# Designing a nanobody against prefoldin subunit beta

The target was prefoldin subunit beta from Candidatus Naiadarchaeales.

Target sequence: MAQLSQEMQQKIQDFQEAQQQARVLLSQKYQIELQMKETQNALDELEKAGNTEVHKVVGQILIKSDKNTVHSELKEKVETLELRLKTIEKQEKKVMEKVKTLQEELQKGLAGLGGGNVSEGG

Starting nanobody, numbered sequentially along the chain: QVQLQESGGGLVQAGGSLRLSCAASGSISYIKIMGWYRQAPGKQRELVAAITRSGIAEYANSVKGRFTISRDNAANTVYLQMNSLKPEDTAVYYCNVDVRTSSGTTYDYWGQGTQVTVSS

Structure prediction before any mutation:
Amino acid sequence: MAQLSQEMQQKIQDFQEAQQQARVLLSQKYQIELQMKETQNALDELEKAGNTEVHKVVGQILIKSDKNTVHSELKEKVETLELRLKTIEKQEKKVMEKVKTLQEELQKGLAGLGGGNVSEGG
Amino acid sequence: QVQLQESGGGLVQAGGSLRLSCAASGSISYIKIMGWYRQAPGKQRELVAAITRSGIAEYANSVKGRFTISRDNAANTVYLQMNSLKPEDTAVYYCNVDVRTSSGTTYDYWGQGTQVTVSS
């Protein structure tokens, strides 16, 4: 630690924080993708069901529901999840670009240290 | 292949308004999400607003209450009404659309961008 400049120490910390941000975003993306898959599966089964009574779960209660209303609600939920996923994917791209930039800057700074003495900066 | 035609940018005084339009054309079967992003010099491209096919919209915090996104699904066109413009809104504004294929794969397309300059 004391062997590196304060600027390099700060960049190492920034790099680690960006990596952690990327891991959090990947976890959130996974959860949204699972919800989208579940919601799409429900839509697919509803569309296959034909003229069957449908119920929705509200807490511990099943409420008789209109098929067309449930279909609309599931479609809107898919659209909401799609919008959330797009937002997270853009944030992930932004964070991954930051990680790449910091990694390159650190590699250049550390290569200078590992390459021996600076002959001119004395 | 999808092409995006943006229009409506320009120079405006602070407090003024502009309306951006972006029409999508080409081999289009279904557009999921349409939206606007912006990039100021030296900054990363950021979301301004996005809207789903049924009209569910999200906005960046910096533009809430001032900007309104809308879309015309029959015309494959998205609009951004920008009111109470500030100098910090100065940027190139890019249209972005998400197209879903029958296989479930999503492709996004970007416009060329339109300059919005807000003078103080």
């Amino acid at each position: 630690m004391a062997q590196l400049s304060q600027e390099m120490q700060q960049k190492i910390q920034d790099f680690q924080e960006a990596q952690q941000q990327a891991r959090v975003l990947l976890s959130q993306k996974y959860q949204i993708e699972l919800q989208m898959k579940e919601t799409q599966n429900a839509l697919d089964e509803l569309e296959k069901a034909g003229n069957t009574e449908v119920h929705k779960v509200v807490g511990q209660i099943l409420i008789k529901s209109d098929k067309n209303t449930v279909h609309s609600e599931l479609k809107e939920k898919v659209e909401t999840l799609e919008l959330r996923l797009k937002t997270i994917e853009k944030q992930e791209k932004k964070v991954m670009e930051k990680v790449k930039t910091l990694q390159e800057e650190l590699q250049k700074g550390l290569a200078g240290l590992g390459g021996g003495n600076v002959s001119e900066g004395g | 292949q999808v092409q995006l035609q943006e229009s409506g940018g320009g120079l405006v005084q602070a407090g003024g308004s502009l309306r951006l339009s972006c029409a999508a054309s080409g081999s289009i079967s279904y557009i999921k999400i349409m939206g606007w992003y912006r990039q100021a010099p030296g900054k990363q491209r950021e979301l301004v607003a996005a809207i789903t096919r049924s009209g569910i919209a999200e906005y960046a915090n910096s533009v809430k209450g001032r900007f309104t996104i809308s879309r015309d699904n029959a015309a494959n066109t998205v609009y951004l009404q920008m009111n109470s413009l500030k100098p910090e809104d100065t940027a190139v504004y890019y249209c972005n659309v998400d197209v879903r294929t029958s296989s479930g794969t999503t492709y996004d397309y970007w416009g060329q961008g339109t300059q919005v300059t807000v003078s103080s």

Every structure and outcome described here was predicted by computer, not measured.

## 1. R53Y/D98V

The binder's R53, in CDR2, only grazed target E79, while D98, in CDR3, lay against target K86 in a salt bridge. The R53Y/D98V variant showed much poorer predicted binding than the starting design, which remained the current lead. It could not be placed reliably on the target. Valine cannot pair with a lysine's charge, a plausible cost, though the tyrosine may have contributed.

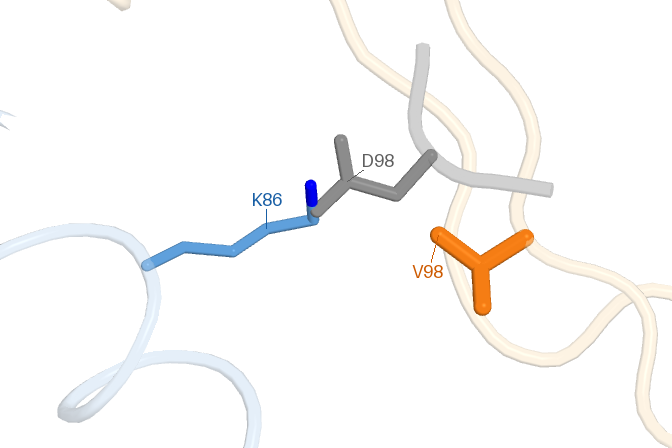
D98V near target K86, with the old side chain gray, the new one orange and target residues blue. Throughout, dashed lines are the polar contacts of just the one model drawn; only those that persist from model to model count as bonds in the text.

## 2. S54I/N96R

S54 in CDR2 made hydrogen bonds to target E79, one involving backbone, and N96 in CDR3 made one to target K86. Predicted binding after S54I/N96R was far weaker, with no dependable pose. Isoleucine lacks serine's hydroxyl, and arginine would bring positive charge toward a lysine, so either could have been responsible.

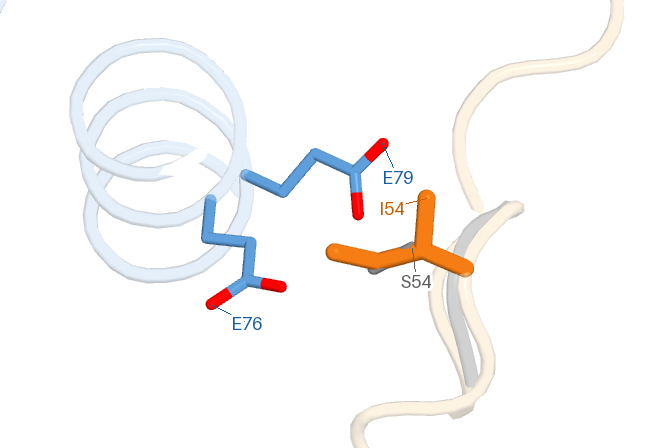
S54I near target E76 and E79, overlaid on the earlier pose.

## 3. T52G/D108K

T52 in CDR2 hydrogen-bonded to target E79 and rested against both E79 and L83, while D108 in CDR3 formed a salt bridge with target K90. Of the current lead and the T52G/D108K variant, the better predicted binder was the lead, by far. The variant's position was uncertain. Glycine probably gave up useful packing, and the charge reversal would turn attraction to K90 into repulsion.

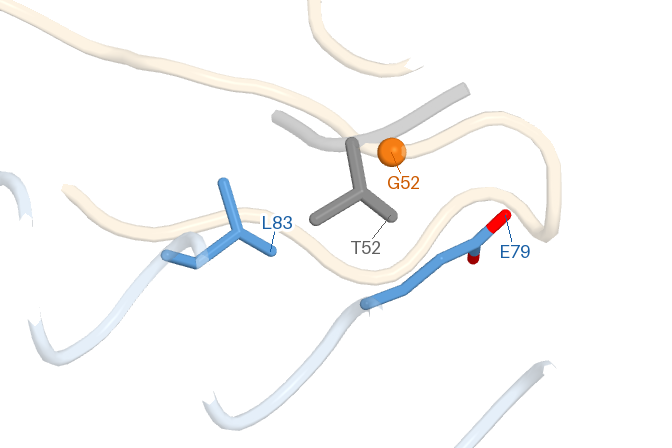
T52G with target E79 and L83.

## 4. A50V/I56T

Both changes fell in CDR2, where A50 brushed target L83 and I56 leaned on target E76. Benchmarked against the current lead, A50V/I56T ranked far lower for predicted binding. No trustworthy pose emerged. Valine may have crowded its site, or threonine offered too little nonpolar surface, but these modest contacts do not readily explain so large a drop.

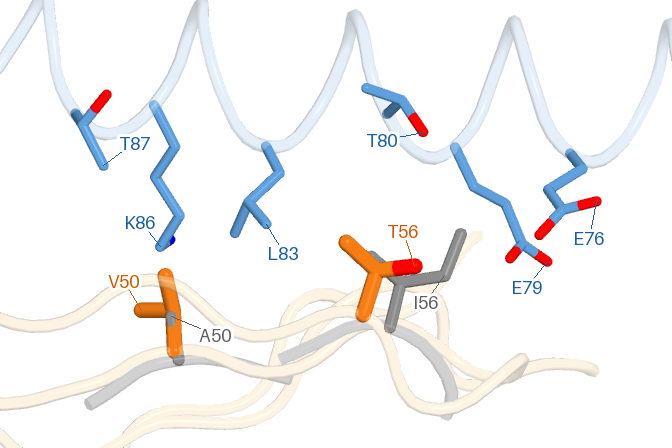
A50V and I56T with target E76, E79, T80, L83, K86 and T87.

## 5. K32R/D98E

K32 in CDR1 lay against target E82 in a salt bridge, as the binder's D98 did with target K86. The predicted binding outcome for K32R/D98E, relative to the current lead, was a heavy loss. The model found no convincing placement. Both charges were preserved, suggesting that side-chain length or shape mattered at one or both positions.

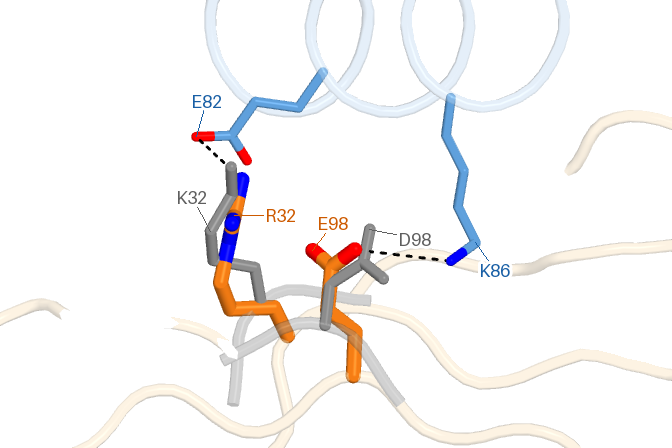
K32R and D98E with target E82 and K86.

## 6. R53V/D98G

This variant again replaced the binder's R53, marginally in touch with target E79, and D98, paired with target K86. I'd call R53V/D98G a big loser for predicted binding. Its pose was unresolved. Glycine removes the carboxylate and can loosen a loop, which makes position 98 the likelier suspect.

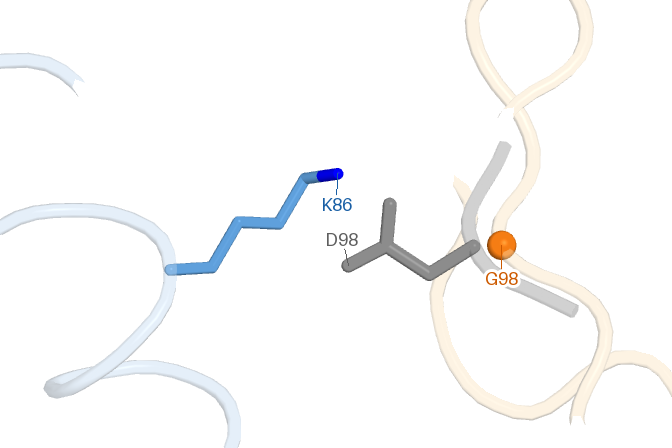
D98G beside target K86.

## 7. S54K/D98Q

The binder's S54 hydrogen-bonded to target E79, and D98 supplied the negative charge facing target K86. The S54K/D98Q variant showed much poorer predicted binding, without a reliable pose. Glutamine is polar but neutral and cannot form a salt bridge. Lysine should suit a nearby glutamate, so this result need not count against S54K.

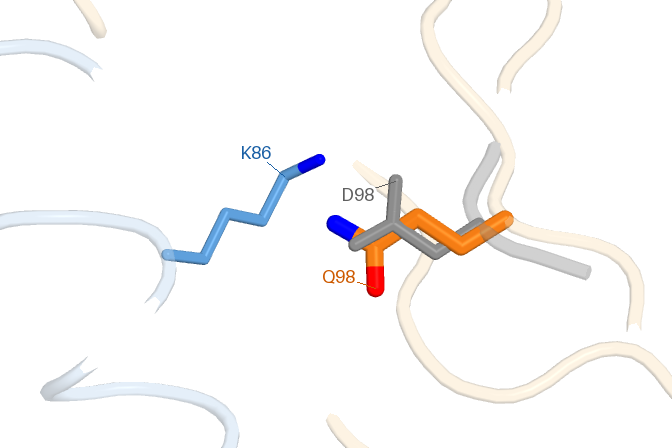
D98Q near target K86, overlaid on the earlier pose.

## 8. R53S/T106D

The binder's R53 had only its light contact with target E79, and T106 in CDR3 had no consistent partner. Predicted binding after R53S/T106D was far stronger, and this variant became the current lead.

D106 formed a salt bridge with target K86, while S53 made no lasting contact. The nanobody also shifted. Its framework residues Y37 and Q44 now met target Q91 and V95, respectively, although R45 approached the like-charged target K94. Binder I33 left target E82, and T52's packing and S54's backbone hydrogen bond with target E79 were lost. Binder N96 and D98 now engaged target K90. An extra acid probably suited this lysine-rich stretch of helix, but removing the arginine may also have helped.

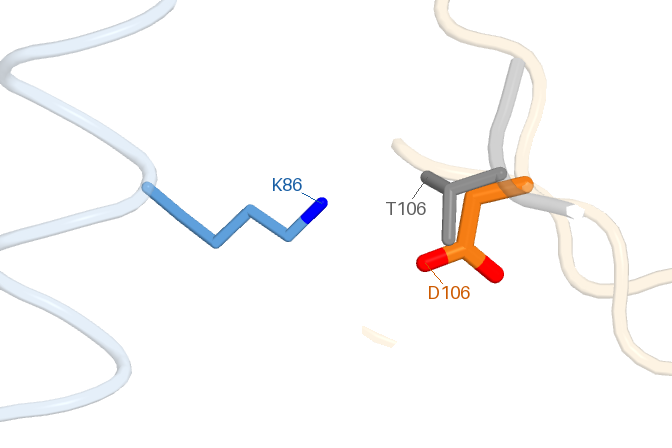
T106D and target K86, with the previous binder overlaid on the new pose.

## 9. S54N/N96M

In the new lead, S54 retained a hydrogen bond to target E79, and N96 both touched and hydrogen-bonded to target K90. Of the current lead and S54N/N96M, the lead was predicted to bind much better. The variant had no settled position. Asparagine at 54 could still donate a hydrogen bond, whereas methionine at 96 is a poor partner for a lysine's amino group, perhaps the greater cost.

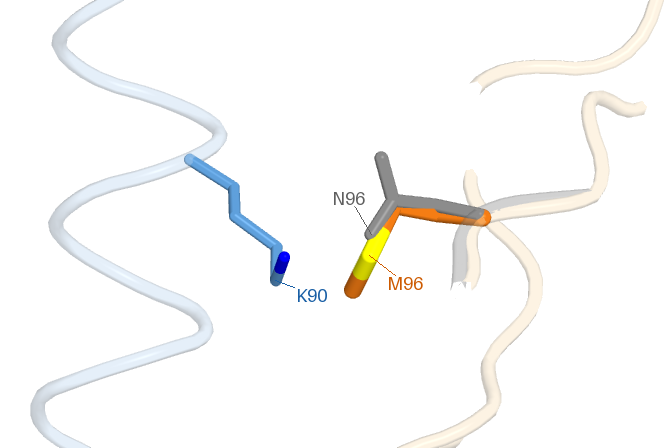
N96M near target K90, overlaid on the earlier pose.

## 10. A57L/D108Y

A57 in CDR2 just reached target L83, while the binder's D108 formed salt bridges with target K90 and K93. Benchmarked against the current lead, A57L/D108Y ranked far lower for predicted binding and could not be positioned with confidence. A bulky, neutral tyrosine would forfeit both bridges, probably outweighing anything leucine offered.

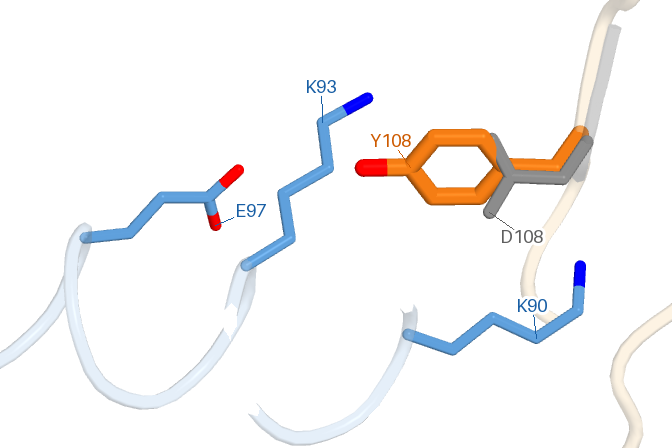
D108Y near target K90, K93 and E97, overlaid on the earlier pose.

## 11. A57G/D98V

The binder's A57 skimmed target L83, and D98 was paired with target K90. The predicted binding outcome for A57G/D98V, against the current lead, was a large loss. No credible pose was found. As in the earlier pose, the removal of an aspartate facing a lysine was a likely cause, although glycine may also have loosened CDR2.

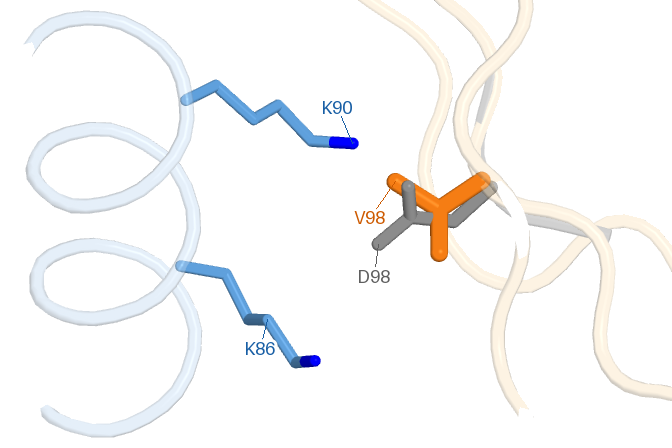
D98V near target K86 and K90, overlaid on the earlier pose.

## 12. T52D/D98T

The binder's T52 rested on target L83, and D98 held its salt bridge with target K90. I'd call T52D/D98T a loser for predicted binding by a wide margin. Its placement was unreliable. Aspartate at 52 would put charge beside a leucine and near the acidic target E79, while threonine at 98 would give up the bridge. Both may have hurt.

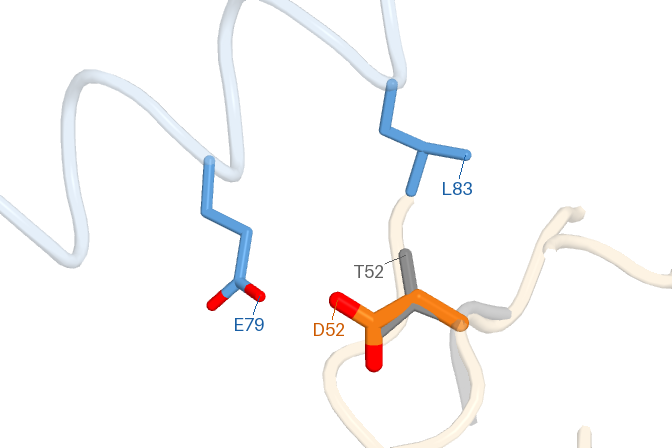
T52D near target E79 and L83, overlaid on the earlier pose.

## 13. A57S/D106N

The binder's A57 sat at the edge of target L83, and D106 was paired with target K86. The A57S/D106N variant showed far poorer predicted binding than the current lead.

S57 grazed L83 just as alanine had, but N106 had no stable contact. The pose moved: binder I33 returned to target E82, Y37 traded target Q91 for K86, and Q44 traded target V95 for K94. Asparagine is nearly aspartate's shape without its charge, which suggests that the charge at 106 helped hold the lead's pose, though A57S was not tested separately.

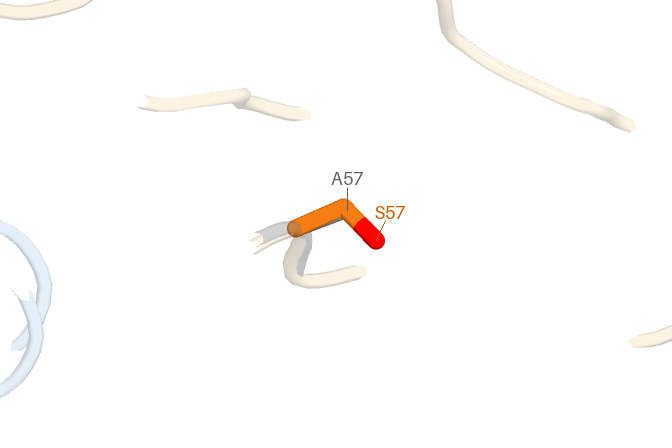
A57S, with the previous binder overlaid on the new pose and no target residue close enough to draw.

## 14. S102T/D108E

S102 in CDR3 had no regular target contact, while the binder's D108 bridged target K90 and K93. Predicted binding after S102T/D108E was weaker than the current lead's.

T102 also lacked a partner, and E108 paired with target K86 and K90. The nanobody shifted, regaining the T52 packing and S54 backbone hydrogen bond with target E79 but losing the Y37 and Q44 contacts with target Q91 and V95. Keeping the charge may have limited the damage, while glutamate's longer reach perhaps favored a poorer alignment.

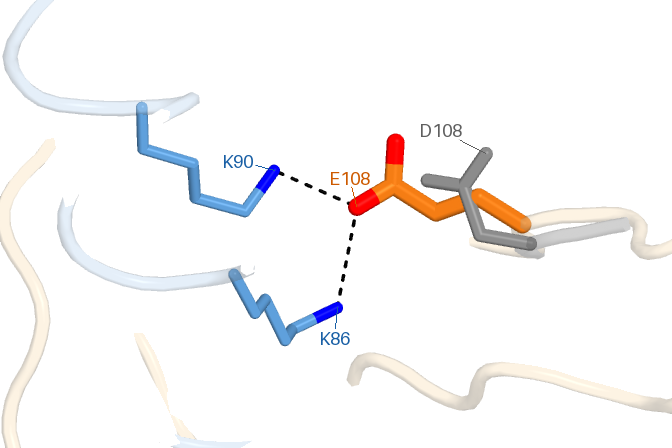
D108E with target K86 and K90, the previous binder overlaid on the new pose.

## 15. I33L/T52P

I33 in CDR1 nestled against target L83 and K86, and the binder's T52 also touched L83. Of the current lead and I33L/T52P, the lead was by far the better predicted binder. The variant's pose remained uncertain. Leucine branches differently from isoleucine, and proline constrains the backbone, so either could have spoiled the fit around L83.

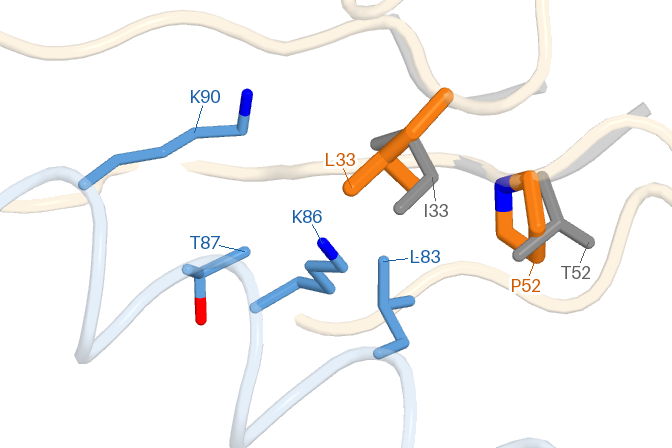
I33L and T52P with target L83, K86, T87 and K90, overlaid on the earlier pose.

## 16. S54K/A57K

The binder's S54 hydrogen-bonded to target E79, and A57 made slight contact with target L83. Benchmarked against the current lead, S54K/A57K ranked higher for predicted binding and replaced it.

K54 formed a salt bridge with E79, K57 still only brushed L83, and binder E58 gained contact with target T87. The new charge pair is the most direct explanation, though the two changes were not separated. S54K had also appeared in variant 7, whose loss may therefore have reflected D98Q or the different background.

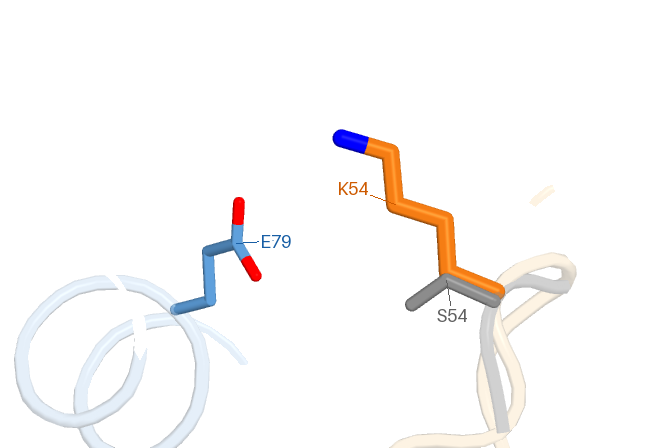
S54K beside target E79.

## What this target wants from a binder

The best design carried R53S/S54K/A57K/T106D. It had a confidently modelled interface and far better predicted binding than the start.

Final sequence: QVQLQESGGGLVQAGGSLRLSCAASGSISYIKIMGWYRQAPGKQRELVAAITSKGIKEYANSVKGRFTISRDNAANTVYLQMNSLKPEDTAVYYCNVDVRTSSGTDYDYWGQGTQVTVSS

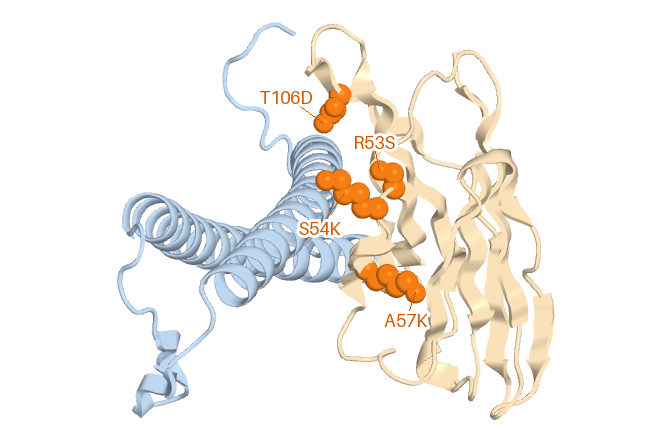
The final complex, with the target pale blue, the binder pale orange and the changed side chains as orange spheres.

The predictions favor matching charges along the target's helix. In CDR3, aspartates at 98 and 108 paired with target K90 and one at 106 with target K86, while the neutral N96 hydrogen-bonded to K90. In CDR2, a lysine at 54 suited target E79.

Between these charged sites, the predictions favor close packing. Binder I33, T52 and E58 gathered around target L83, with E58 also hydrogen-bonding to target T87, and I56 lay on target E79 and T80. The framework extended the interface: Y37 met target K90 and Q91, L47 met T87 and Q91, Q44 reached A18, Q21 and V95, and W110 and R45 lay against K94. These framework positions were never varied, so their preferences are unknown.

The predictions argue against neutralizing, reversing or even lengthening the CDR3 aspartates, replacing N96 with arginine or methionine, and reshaping the residues around target L83. Because every variant carried two changes, these preferences are inferences from pairs.